What a helical, acidic surface asks of an antibody: a worked example

The binder covers a face of the target built from helices, where acidic side chains sit among greasy ones. The target is a histidine kinase from Sulfitobacter, and the sequence here may be only one of its domains. The binder is an antibody Fv, a VH paired with a VL. Both the structures and the effects on binding are computed from models; none has been tested in the laboratory.

Target sequence: MIDWLKINSLRDEIGKDDFPEVVEIFIEEVAEMISGLPPKGSRDTLGADLHALKGSALNLGFADFANLCQIGETRAANGDAAGIELEPILKCYEESKNAFLSGLENGKLT
Starting binder: VH: EVQLVESGGGLIQPGGSLRLSCVVSGFKLFYFSMSWIRQAPGKGLEWVSVIKLFGRTYYADSVKGRFTISRDSSQNTLYLQMNSLRAEDTAVYYCARLLRRSSAWGQGTLVTVSS VL: DIQMTQSPSPLSASVGDRVTITCQASQDINRYLNWYQQKPGKAPKLLIHDATSLQAGVPSRFSGSGSGTDFTFTISSLQPEDIATYYCQQIASYISTFGGGTKVEIK

Modelled complex:
Amino acid sequence: MIDWLKINSLRDEIGKDDFPEVVEIFIEEVAEMISGLPPKGSRDTLGADLHALKGSALNLGFADFANLCQIGETRAANGDAAGIELEPILKCYEESKNAFLSGLENGKLT
Amino acid sequence: EVQLVESGGGLIQPGGSLRLSCVVSGFKLFYFSMSWIRQAPGKGLEWVSVIKLFGRTYYADSVKGRFTISRDSSQNTLYLQMNSLRAEDTAVYYCARLLRRSSAWGQGTLVTVSS
Amino acid sequence: DIQMTQSPSPLSASVGDRVTITCQASQDINRYLNWYQQKPGKAPKLLIHDATSLQAGVPSRFSGSGSGTDFTFTISSLQPEDIATYYCQQIASYISTFGGGTKVEIK
Repeated sequence: MIDWLKINSLRDEIGKDDFPEVVEIFIEEVAEMISGLPPKGSRDTLGADLHALKGSALNLGFADFANLCQIGETRAANGDAAGIELEPILKCYEESKNAFLSGLENGKLT
Repeated sequence: EVQLVESGGGLIQPGGSLRLSCVVSGFKLFYFSMSWIRQAPGKGLEWVSVIKLFGRTYYADSVKGRFTISRDSSQNTLYLQMNSLRAEDTAVYYCARLLRRSSAWGQGTLVTVSS
Repeated sequence: DIQMTQSPSPLSASVGDRVTITCQASQDINRYLNWYQQKPGKAPKLLIHDATSLQAGVPSRFSGSGSGTDFTFTISSLQPEDIATYYCQQIASYISTFGGGTKVEIK
């Protein structure tokens, strides 16, 4: 679900003092990208949207969410954007976000 | 230590082009939204452009279609390409990292658009 | 865009006076408002974030209050080194807009 080694590396690159605020901004920007998905957004751009979300997911260490975004991106590239099931992807994001925030509180970072 | 250093300002005639650079140190630019803010002589602060964390860009109406914000993460450098310059673009241009609870600004680079 | 209306501009006061600057947003911005100080020839310096929270190292004579659309910045006892222009900035939107500024001068 969460690649805590990646998150430790991310914190070191960002800096400990800035990391909490950058995490908040990161999550807010992902939430905005998600709010632009169907039904509000178009399935015509869904492949590109999932590609962008995958990149964000990898930066946060949200490994399972990144994998689901990749699967959806591949389906869109094969002409099946209409068949992409968004609910499992969004549920995985929420679970990953909650695990990440809980792990930050519970000292998963070294 | 966080530092932002702008360069590329100067005197240019109307209709000309300049590219501003902002070299950052003490943080990796890739992980942050980055902004350009300008200040005309004797005037207030005006937001110009932002490049968001995931590459989306936004522009003030006064510069839309003429200015392009970009970044090169390998060089840790933010850019502002300014085309079709007008006298009203004369200002000190600041590069800034604007977070909710903190901000970091460069010292600014002066752009003068005059015949 | 969210419009920020700042007053007064300019402002003259004596050393030791209480200085009050107001900022009004064109729509509800919750507490997502910052206050900056700018001295001539220098970049703006963040003094207050989230409407009320002082940056580290900022003297306690500076304070901020308000939420929603109406915000106040106060210098409880003006000092000579406080001569500057002060700006509010909203950060509720990707398009971060500034107030017009308040130049504080000594009488």

Residues are numbered sequentially along each chain. Binder residues always carry VH or VL; the rest belong to the target. In the starting model, VH does most of the work. In CDR-H1, VH Tyr31 and VH Phe32 lie against Leu10, Glu13, Ile14 and Val22. In CDR-H2, VH Lys52, VH Leu53 and VH Phe54 gather around Phe26, Glu29 and Met33. In CDR-H3, arginines face Asp18, Glu21, Glu24 and Glu28. VL adds Tyr94, at Glu32. Each candidate below is compared with the reference, the best design so far.

Q: What do VH phenylalanine 54 to histidine and VH serine 102 to phenylalanine do to the strength of the complex?
A: They are predicted to weaken it, so the reference stays. VH Phe54, in CDR-H2, packs against Phe26, Glu29, Met33 and Ser56, while VH Ser102, in CDR-H3, only grazes Glu21. The model cannot place either new side chain reliably. Histidine is more polar than phenylalanine, which may suit the greasy part of this patch less well, but the two mutations are not separated.

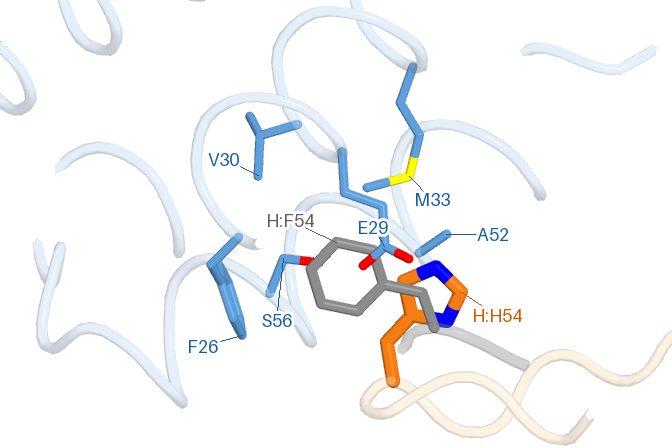
VH phenylalanine 54 to histidine near Phe26, Glu29 and Met33, with the old side chain gray, the new one orange and the target blue. Throughout, dashed lines are the polar contacts of just the one model drawn; a bond that most other predictions lack is treated as absent in the text.

Q: If VH phenylalanine 32 to leucine and VH arginine 101 to tyrosine went into the binder, would the complex be more or less stable?
A: Far less stable, by prediction, and the reference is unchanged. VH Phe32 rests on Val22. VH Arg101 bonds to Glu21 through its backbone, packs there too, and forms a salt bridge with Glu24. The new contacts are too uncertain to read. Tyrosine has no positive charge to offer Glu24, a likely part of the loss.

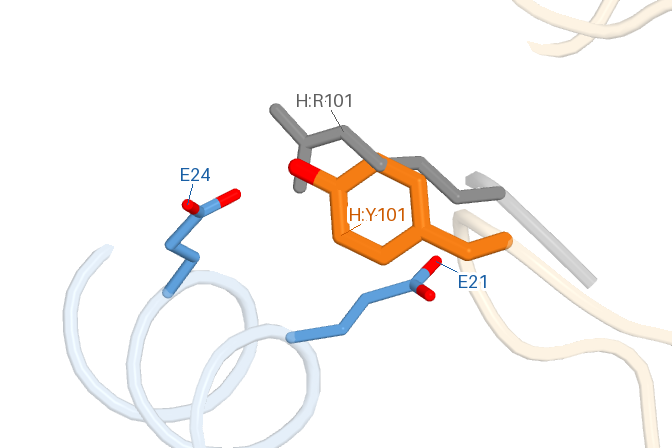
VH arginine 101 to tyrosine, laid onto the earlier design's pose, near Glu21 and Glu24.

Q: Would VH phenylalanine 32 to methionine with VH arginine 101 to asparagine hurt the binder's grip on the target?
A: Yes, the predicted loss is large, and the reference holds. The same two positions are involved: the ring on Val22 and the arginine facing Glu21 and Glu24. Again the modelled replacements are not dependable. Asparagine is neutral, so it too would give up the charge pairing with Glu24, though methionine's share remains unknown.

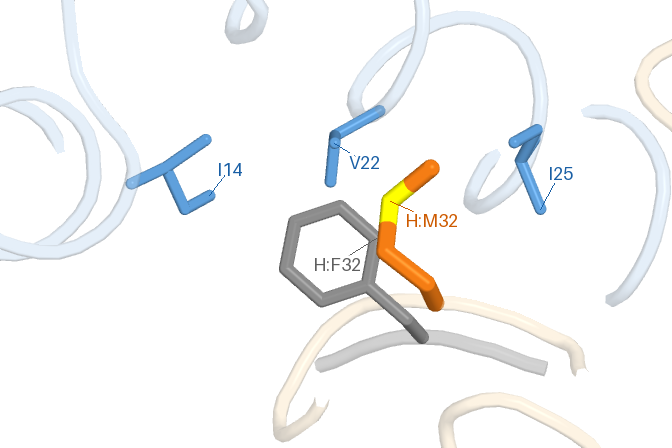
VH phenylalanine 32 to methionine near Ile14, Val22 and Ile25.

Q: Give me a call on VH tyrosine 31 to asparagine plus VL tyrosine 94 to proline: keep, cut, or indifferent?
A: Indifferent; predicted binding is flat, and the reference is not replaced. VH Tyr31 packs on Leu10, Glu13 and Ile14 and hydrogen-bonds to Glu13. Asparagine keeps that bond and touches Ile14. In CDR-L3, VL Tyr94 packs on and hydrogen-bonds to Glu32, whereas proline hardly reaches it. The trimmed contacts seem to cost little here, perhaps because the polar link to Glu13 survives.

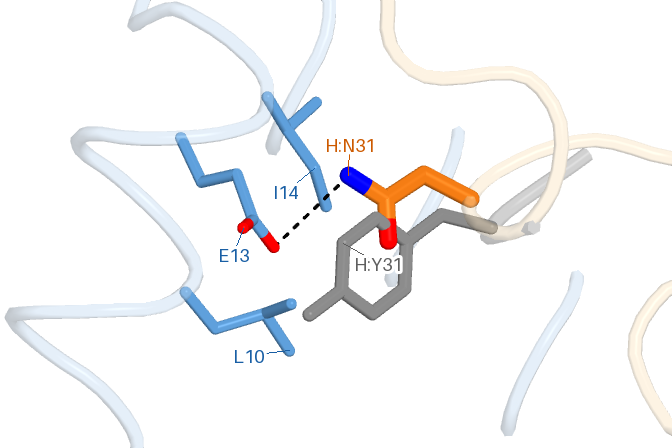
VH tyrosine 31 to asparagine near Leu10, Glu13 and Ile14.

Q: What do VH tyrosine 31 to threonine and VL tyrosine 94 to asparagine do to the strength of the complex?
A: They are expected to weaken it greatly, so the reference remains. The starting contacts are those just described: VH Tyr31 on Leu10, Glu13 and Ile14, and VL Tyr94 on Glu32. Neither replacement settles into a trustworthy position in the model. The contacts therefore do not explain why this pair fares so much worse than asparagine with proline.

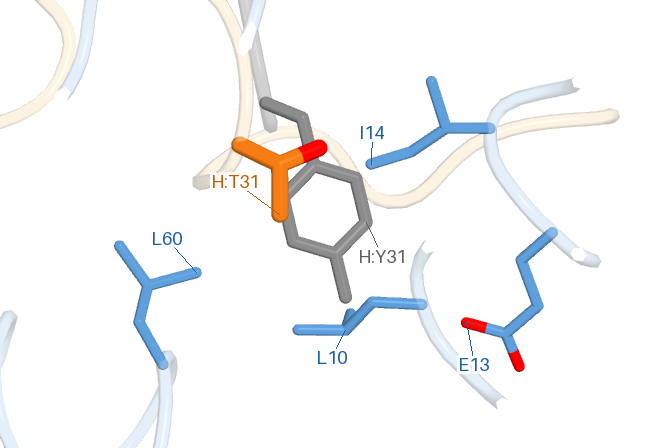
VH tyrosine 31 to threonine near Leu10, Glu13, Ile14 and Leu60.

Q: If VH phenylalanine 32 to methionine and VL tyrosine 94 to asparagine went in together, would the complex be more or less stable?
A: Less stable, according to the model, and the reference carries on. VH Phe32 gives up its aromatic ring at Val22, and VL Tyr94 gives up its own at Glu32. The new placements are uncertain. Losing aromatic surface may contribute, but which mutation matters more cannot be told.

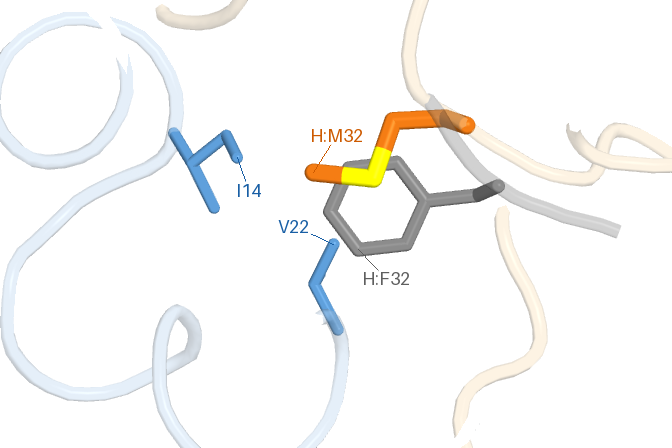
VH phenylalanine 32 to methionine near Ile14 and Val22.

Q: Would VH leucine 53 to isoleucine with VH phenylalanine 54 to tyrosine hurt the binder's grip on the target?
A: Yes, binding is predicted to weaken, and the reference keeps its place. VH Leu53 packs on Phe26 and makes a backbone hydrogen bond to Glu29; its neighbor VH Phe54 covers Phe26, Glu29, Met33 and Ser56. The variant's contacts here cannot be read with confidence. Tyrosine's added hydroxyl may be unwelcome beside greasy residues, but isoleucine could equally be at fault.

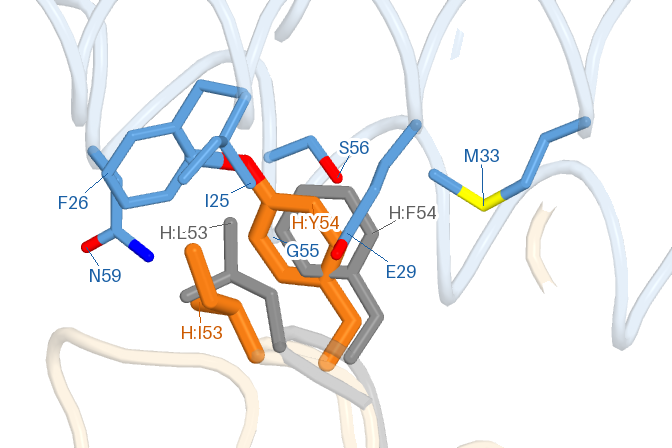
VH phenylalanine 54 to tyrosine and VH leucine 53 to isoleucine near Phe26, Glu29 and Met33.

Q: Give me a call on VH lysine 52 to arginine plus VH phenylalanine 54 to leucine: keep, cut, or indifferent?
A: Keep; binding is predicted to improve, and this design becomes the reference. VH Lys52 pairs with Glu29, while VH Arg52 pairs with both Glu29 and Glu32. VH Leu54 drops Phe26 and Ser56 but packs on Glu29, Val30 and Met33 and adds a backbone hydrogen bond to Glu29. Some links from VH Arg100, VH Arg101 and VL Tyr94 disappear. Arginine's wider charge pairing is a plausible gain, but the credit is shared.

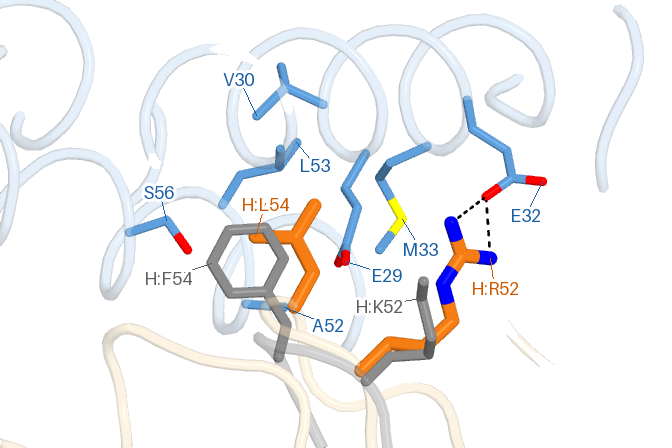
VH phenylalanine 54 to leucine and VH lysine 52 to arginine near Glu29, Val30, Glu32 and Met33.

Q: What do VH lysine 28 to tyrosine and VH arginine 100 to glutamine do to the strength of the complex?
A: They are predicted to weaken it severely, and the reference stands. VH Lys28, in CDR-H1, packs on and forms a salt bridge with Glu13. VH Arg100, in CDR-H3, does the same with Glu21 and Glu24 respectively, and its backbone bonds to Glu21. The replacements have no clear modelled position. Both remove a positive charge facing acids, which probably hurts.

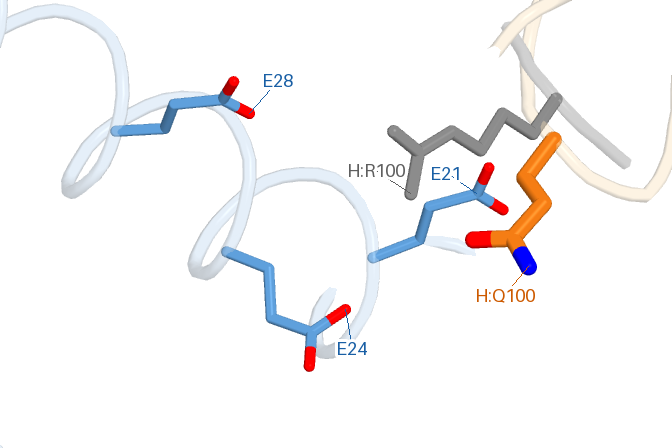
VH arginine 100 to glutamine near Glu21, Glu24 and Glu28.

Q: If VH arginine 52 to asparagine and VH leucine 99 to glutamine went into the binder, would the complex be more or less stable?
A: Less stable, by the model's estimate, so nothing is carried forward. VH Asn52 only brushes Glu29, and the salt bridges to Glu29 and Glu32 are gone. VH Gln99 keeps Glu21 but loses Asp18. The backbone bonds from VH Leu53 and VH Leu54 to Glu29 vanish as well, while VH Arg100 gains contacts with Ile25 and Glu28. Losing the charge at position 52 is a likely factor, though not an isolated one.

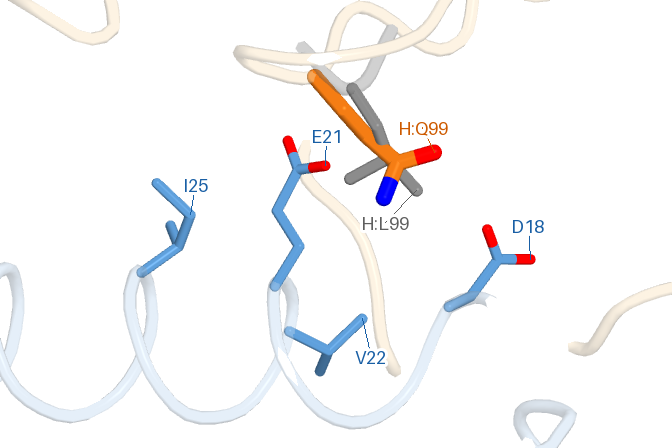
VH leucine 99 to glutamine near Asp18, Glu21 and Ile25.

Q: Would VH arginine 56 to valine with VL tyrosine 94 to histidine hurt the binder's grip on the target?
A: Yes, it is expected to loosen, and the reference persists. VH Arg56, in CDR-H2, lightly touches Glu32 and Met33; valine makes no lasting contact. VL position 94 stays at the fringe of Glu32 either way, and VH Arg100 gains a salt bridge with Glu28. Losing a positive charge near Glu32 may matter, but such slight contacts explain little.

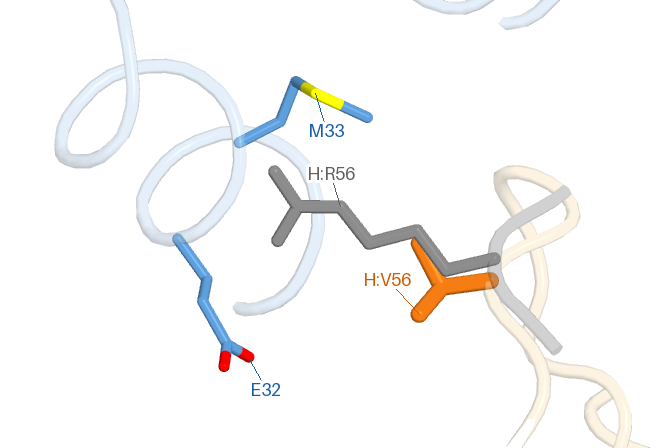
VH arginine 56 to valine near Glu32 and Met33.

Q: Give me a call on VH tyrosine 31 to histidine plus VL serine 96 to threonine: keep, cut, or indifferent?
A: Keep; predicted binding improves, and both mutations enter the reference. VH Tyr31 touches Leu10, Glu13, Ile14 and Asn59 and hydrogen-bonds to Glu13. VH His31 retains only Leu10 and Ile14. VL position 96 has no steady target contact before or after. The contact list shrinks, so it does not account for the gain.

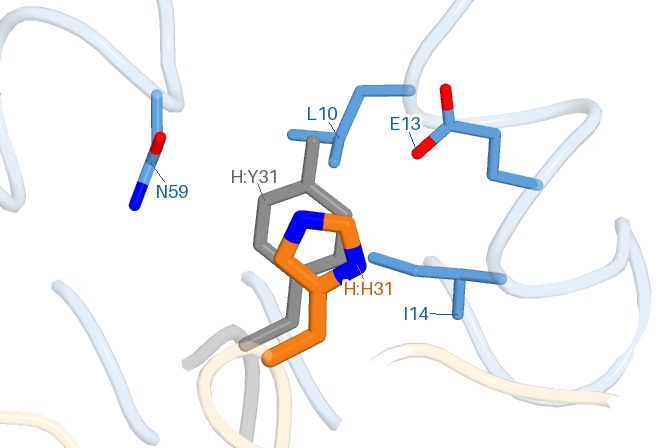
VH tyrosine 31 to histidine near Leu10, Glu13, Ile14 and Asn59.

Q: What do VH leucine 54 to threonine and VH arginine 101 to tyrosine do to the strength of the complex?
A: They are predicted to weaken it badly, and the reference is kept. VH Thr54 still packs on and hydrogen-bonds to Glu29 but loses Val30 and Met33. VH Tyr101 gains a backbone hydrogen bond to Glu21, where the arginine made only light contact. VH Arg100 gains a salt bridge with Glu24, while VH Leu53 and VH Ser102 lose hydrogen bonds to Glu29 and Asp18. Threonine's smaller, more polar side chain probably serves the greasy residues less well.

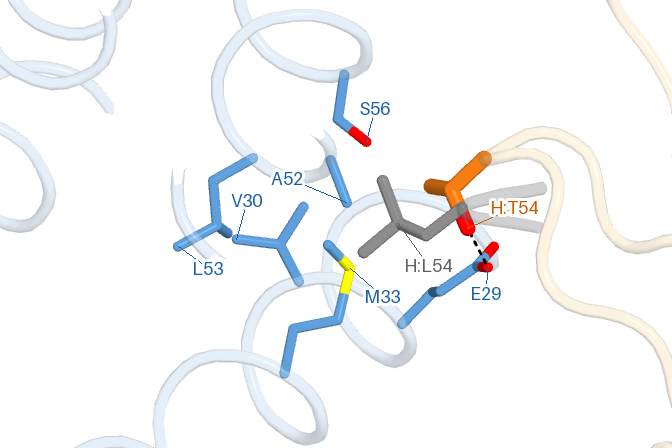
VH leucine 54 to threonine near Glu29, Val30 and Met33.

Q: If VH leucine 53 to phenylalanine and VH serine 102 to lysine went in, would the complex be more or less stable?
A: Less stable, the prediction says, and the reference does not move. Yet the contacts look richer. VH Phe53 packs on Phe26 and also Glu29, keeping the backbone hydrogen bond to Glu29. VH Lys102 replaces serine's hydrogen bond to Asp18 with packing and a salt bridge. Nothing in these contacts explains the loss, a reminder that counting them is not enough.

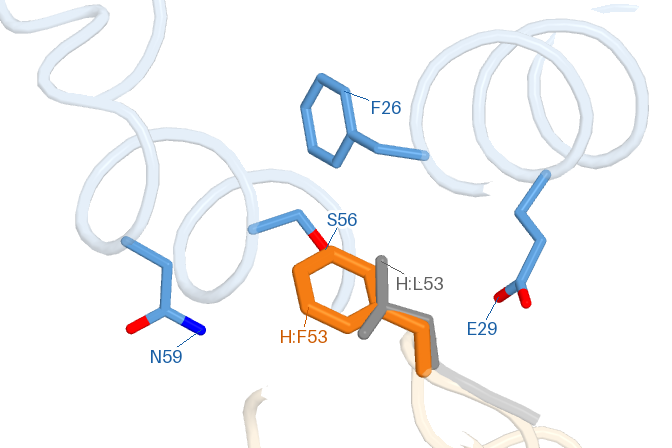
VH leucine 53 to phenylalanine near Phe26, Glu29, Ser56 and Asn59.

Q: Would VH serine 33 to proline with VL serine 93 to threonine hurt the binder's grip on the target?
A: No, it is predicted to improve it, and the pair joins the reference. VH Ser33, in CDR-H1, barely meets Ile25, whereas VH Pro33 packs against it. VH Leu53 also gains packing on Ile25 and Glu29. VL position 93 makes no steady contact in either version. Proline's less polar side chain plausibly suits Ile25 better.

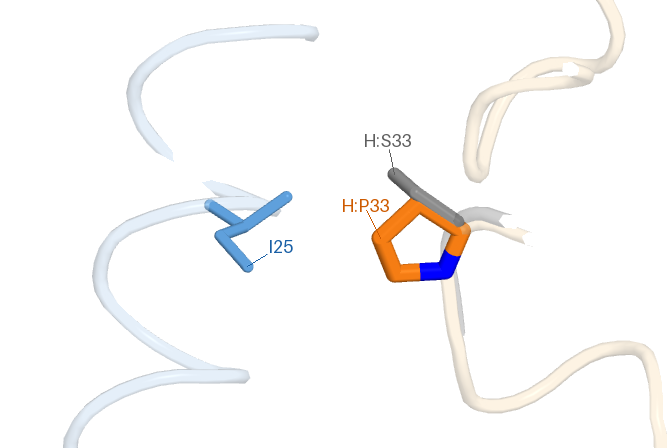
VH serine 33 to proline near Ile25.

The last reference is the best design overall, and its predicted binding is far stronger than the start's. It carries VH His31, VH Pro33, VH Arg52, VH Leu54, VL Thr93 and VL Thr96.

Final binder: VH: EVQLVESGGGLIQPGGSLRLSCVVSGFKLFHFPMSWIRQAPGKGLEWVSVIRLLGRTYYADSVKGRFTISRDSSQNTLYLQMNSLRAEDTAVYYCARLLRRSSAWGQGTLVTVSS VL: DIQMTQSPSPLSASVGDRVTITCQASQDINRYLNWYQQKPGKAPKLLIHDATSLQAGVPSRFSGSGSGTDFTFTISSLQPEDIATYYCQQIATYITTFGGGTKVEIK

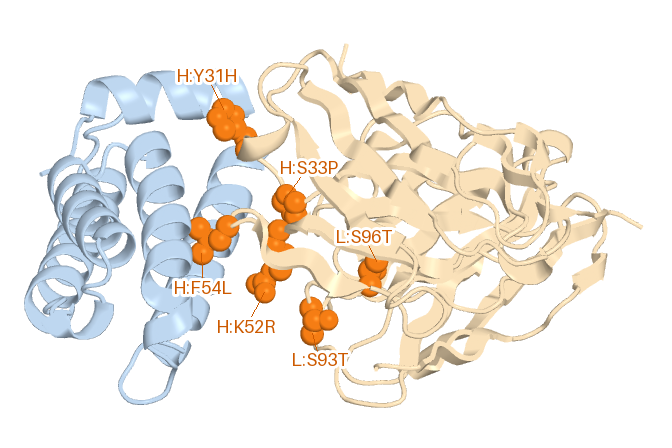
The whole final complex, with the target pale blue, the binder pale orange and the side chains that differ from the start shown as orange spheres.

What does this target want from a binder? The predictions favor a VH-led interface that matches positive charge to acids and greasy side chains to greasy patches. At VH 52, a long, positive side chain suits Glu29 and Glu32; arginine is in the best design, and neutral asparagine appears in a weaker pair. VH Lys28 faces Glu13, and VH Arg97, VH Arg100 and VH Arg101 face Asp18 and Glu21. Keeping these charges looks prudent: every pair that replaces VH Arg101 is predicted to be far worse, as is the one that replaces VH Lys28 and VH Arg100 together.

Leucine is the favored choice at VH 53 and VH 54, near Ile25, Phe26, Val30 and Met33. Isoleucine or phenylalanine at 53, and histidine, tyrosine or threonine at 54, all appear in weaker pairs. VH Phe32 is best left aromatic, on the same paired evidence, and VH Pro33 offers Ile25 a compact, greasy partner. VH 31 is harder to read: histidine sits in an improved pair, asparagine in a neutral one and threonine in a much poorer one. VL has little steady contact in the final model, so its changes teach less. Above all, avoid stripping positive charge from the acidic face or putting polar groups against the greasy one, and do not assume that more contacts mean tighter binding.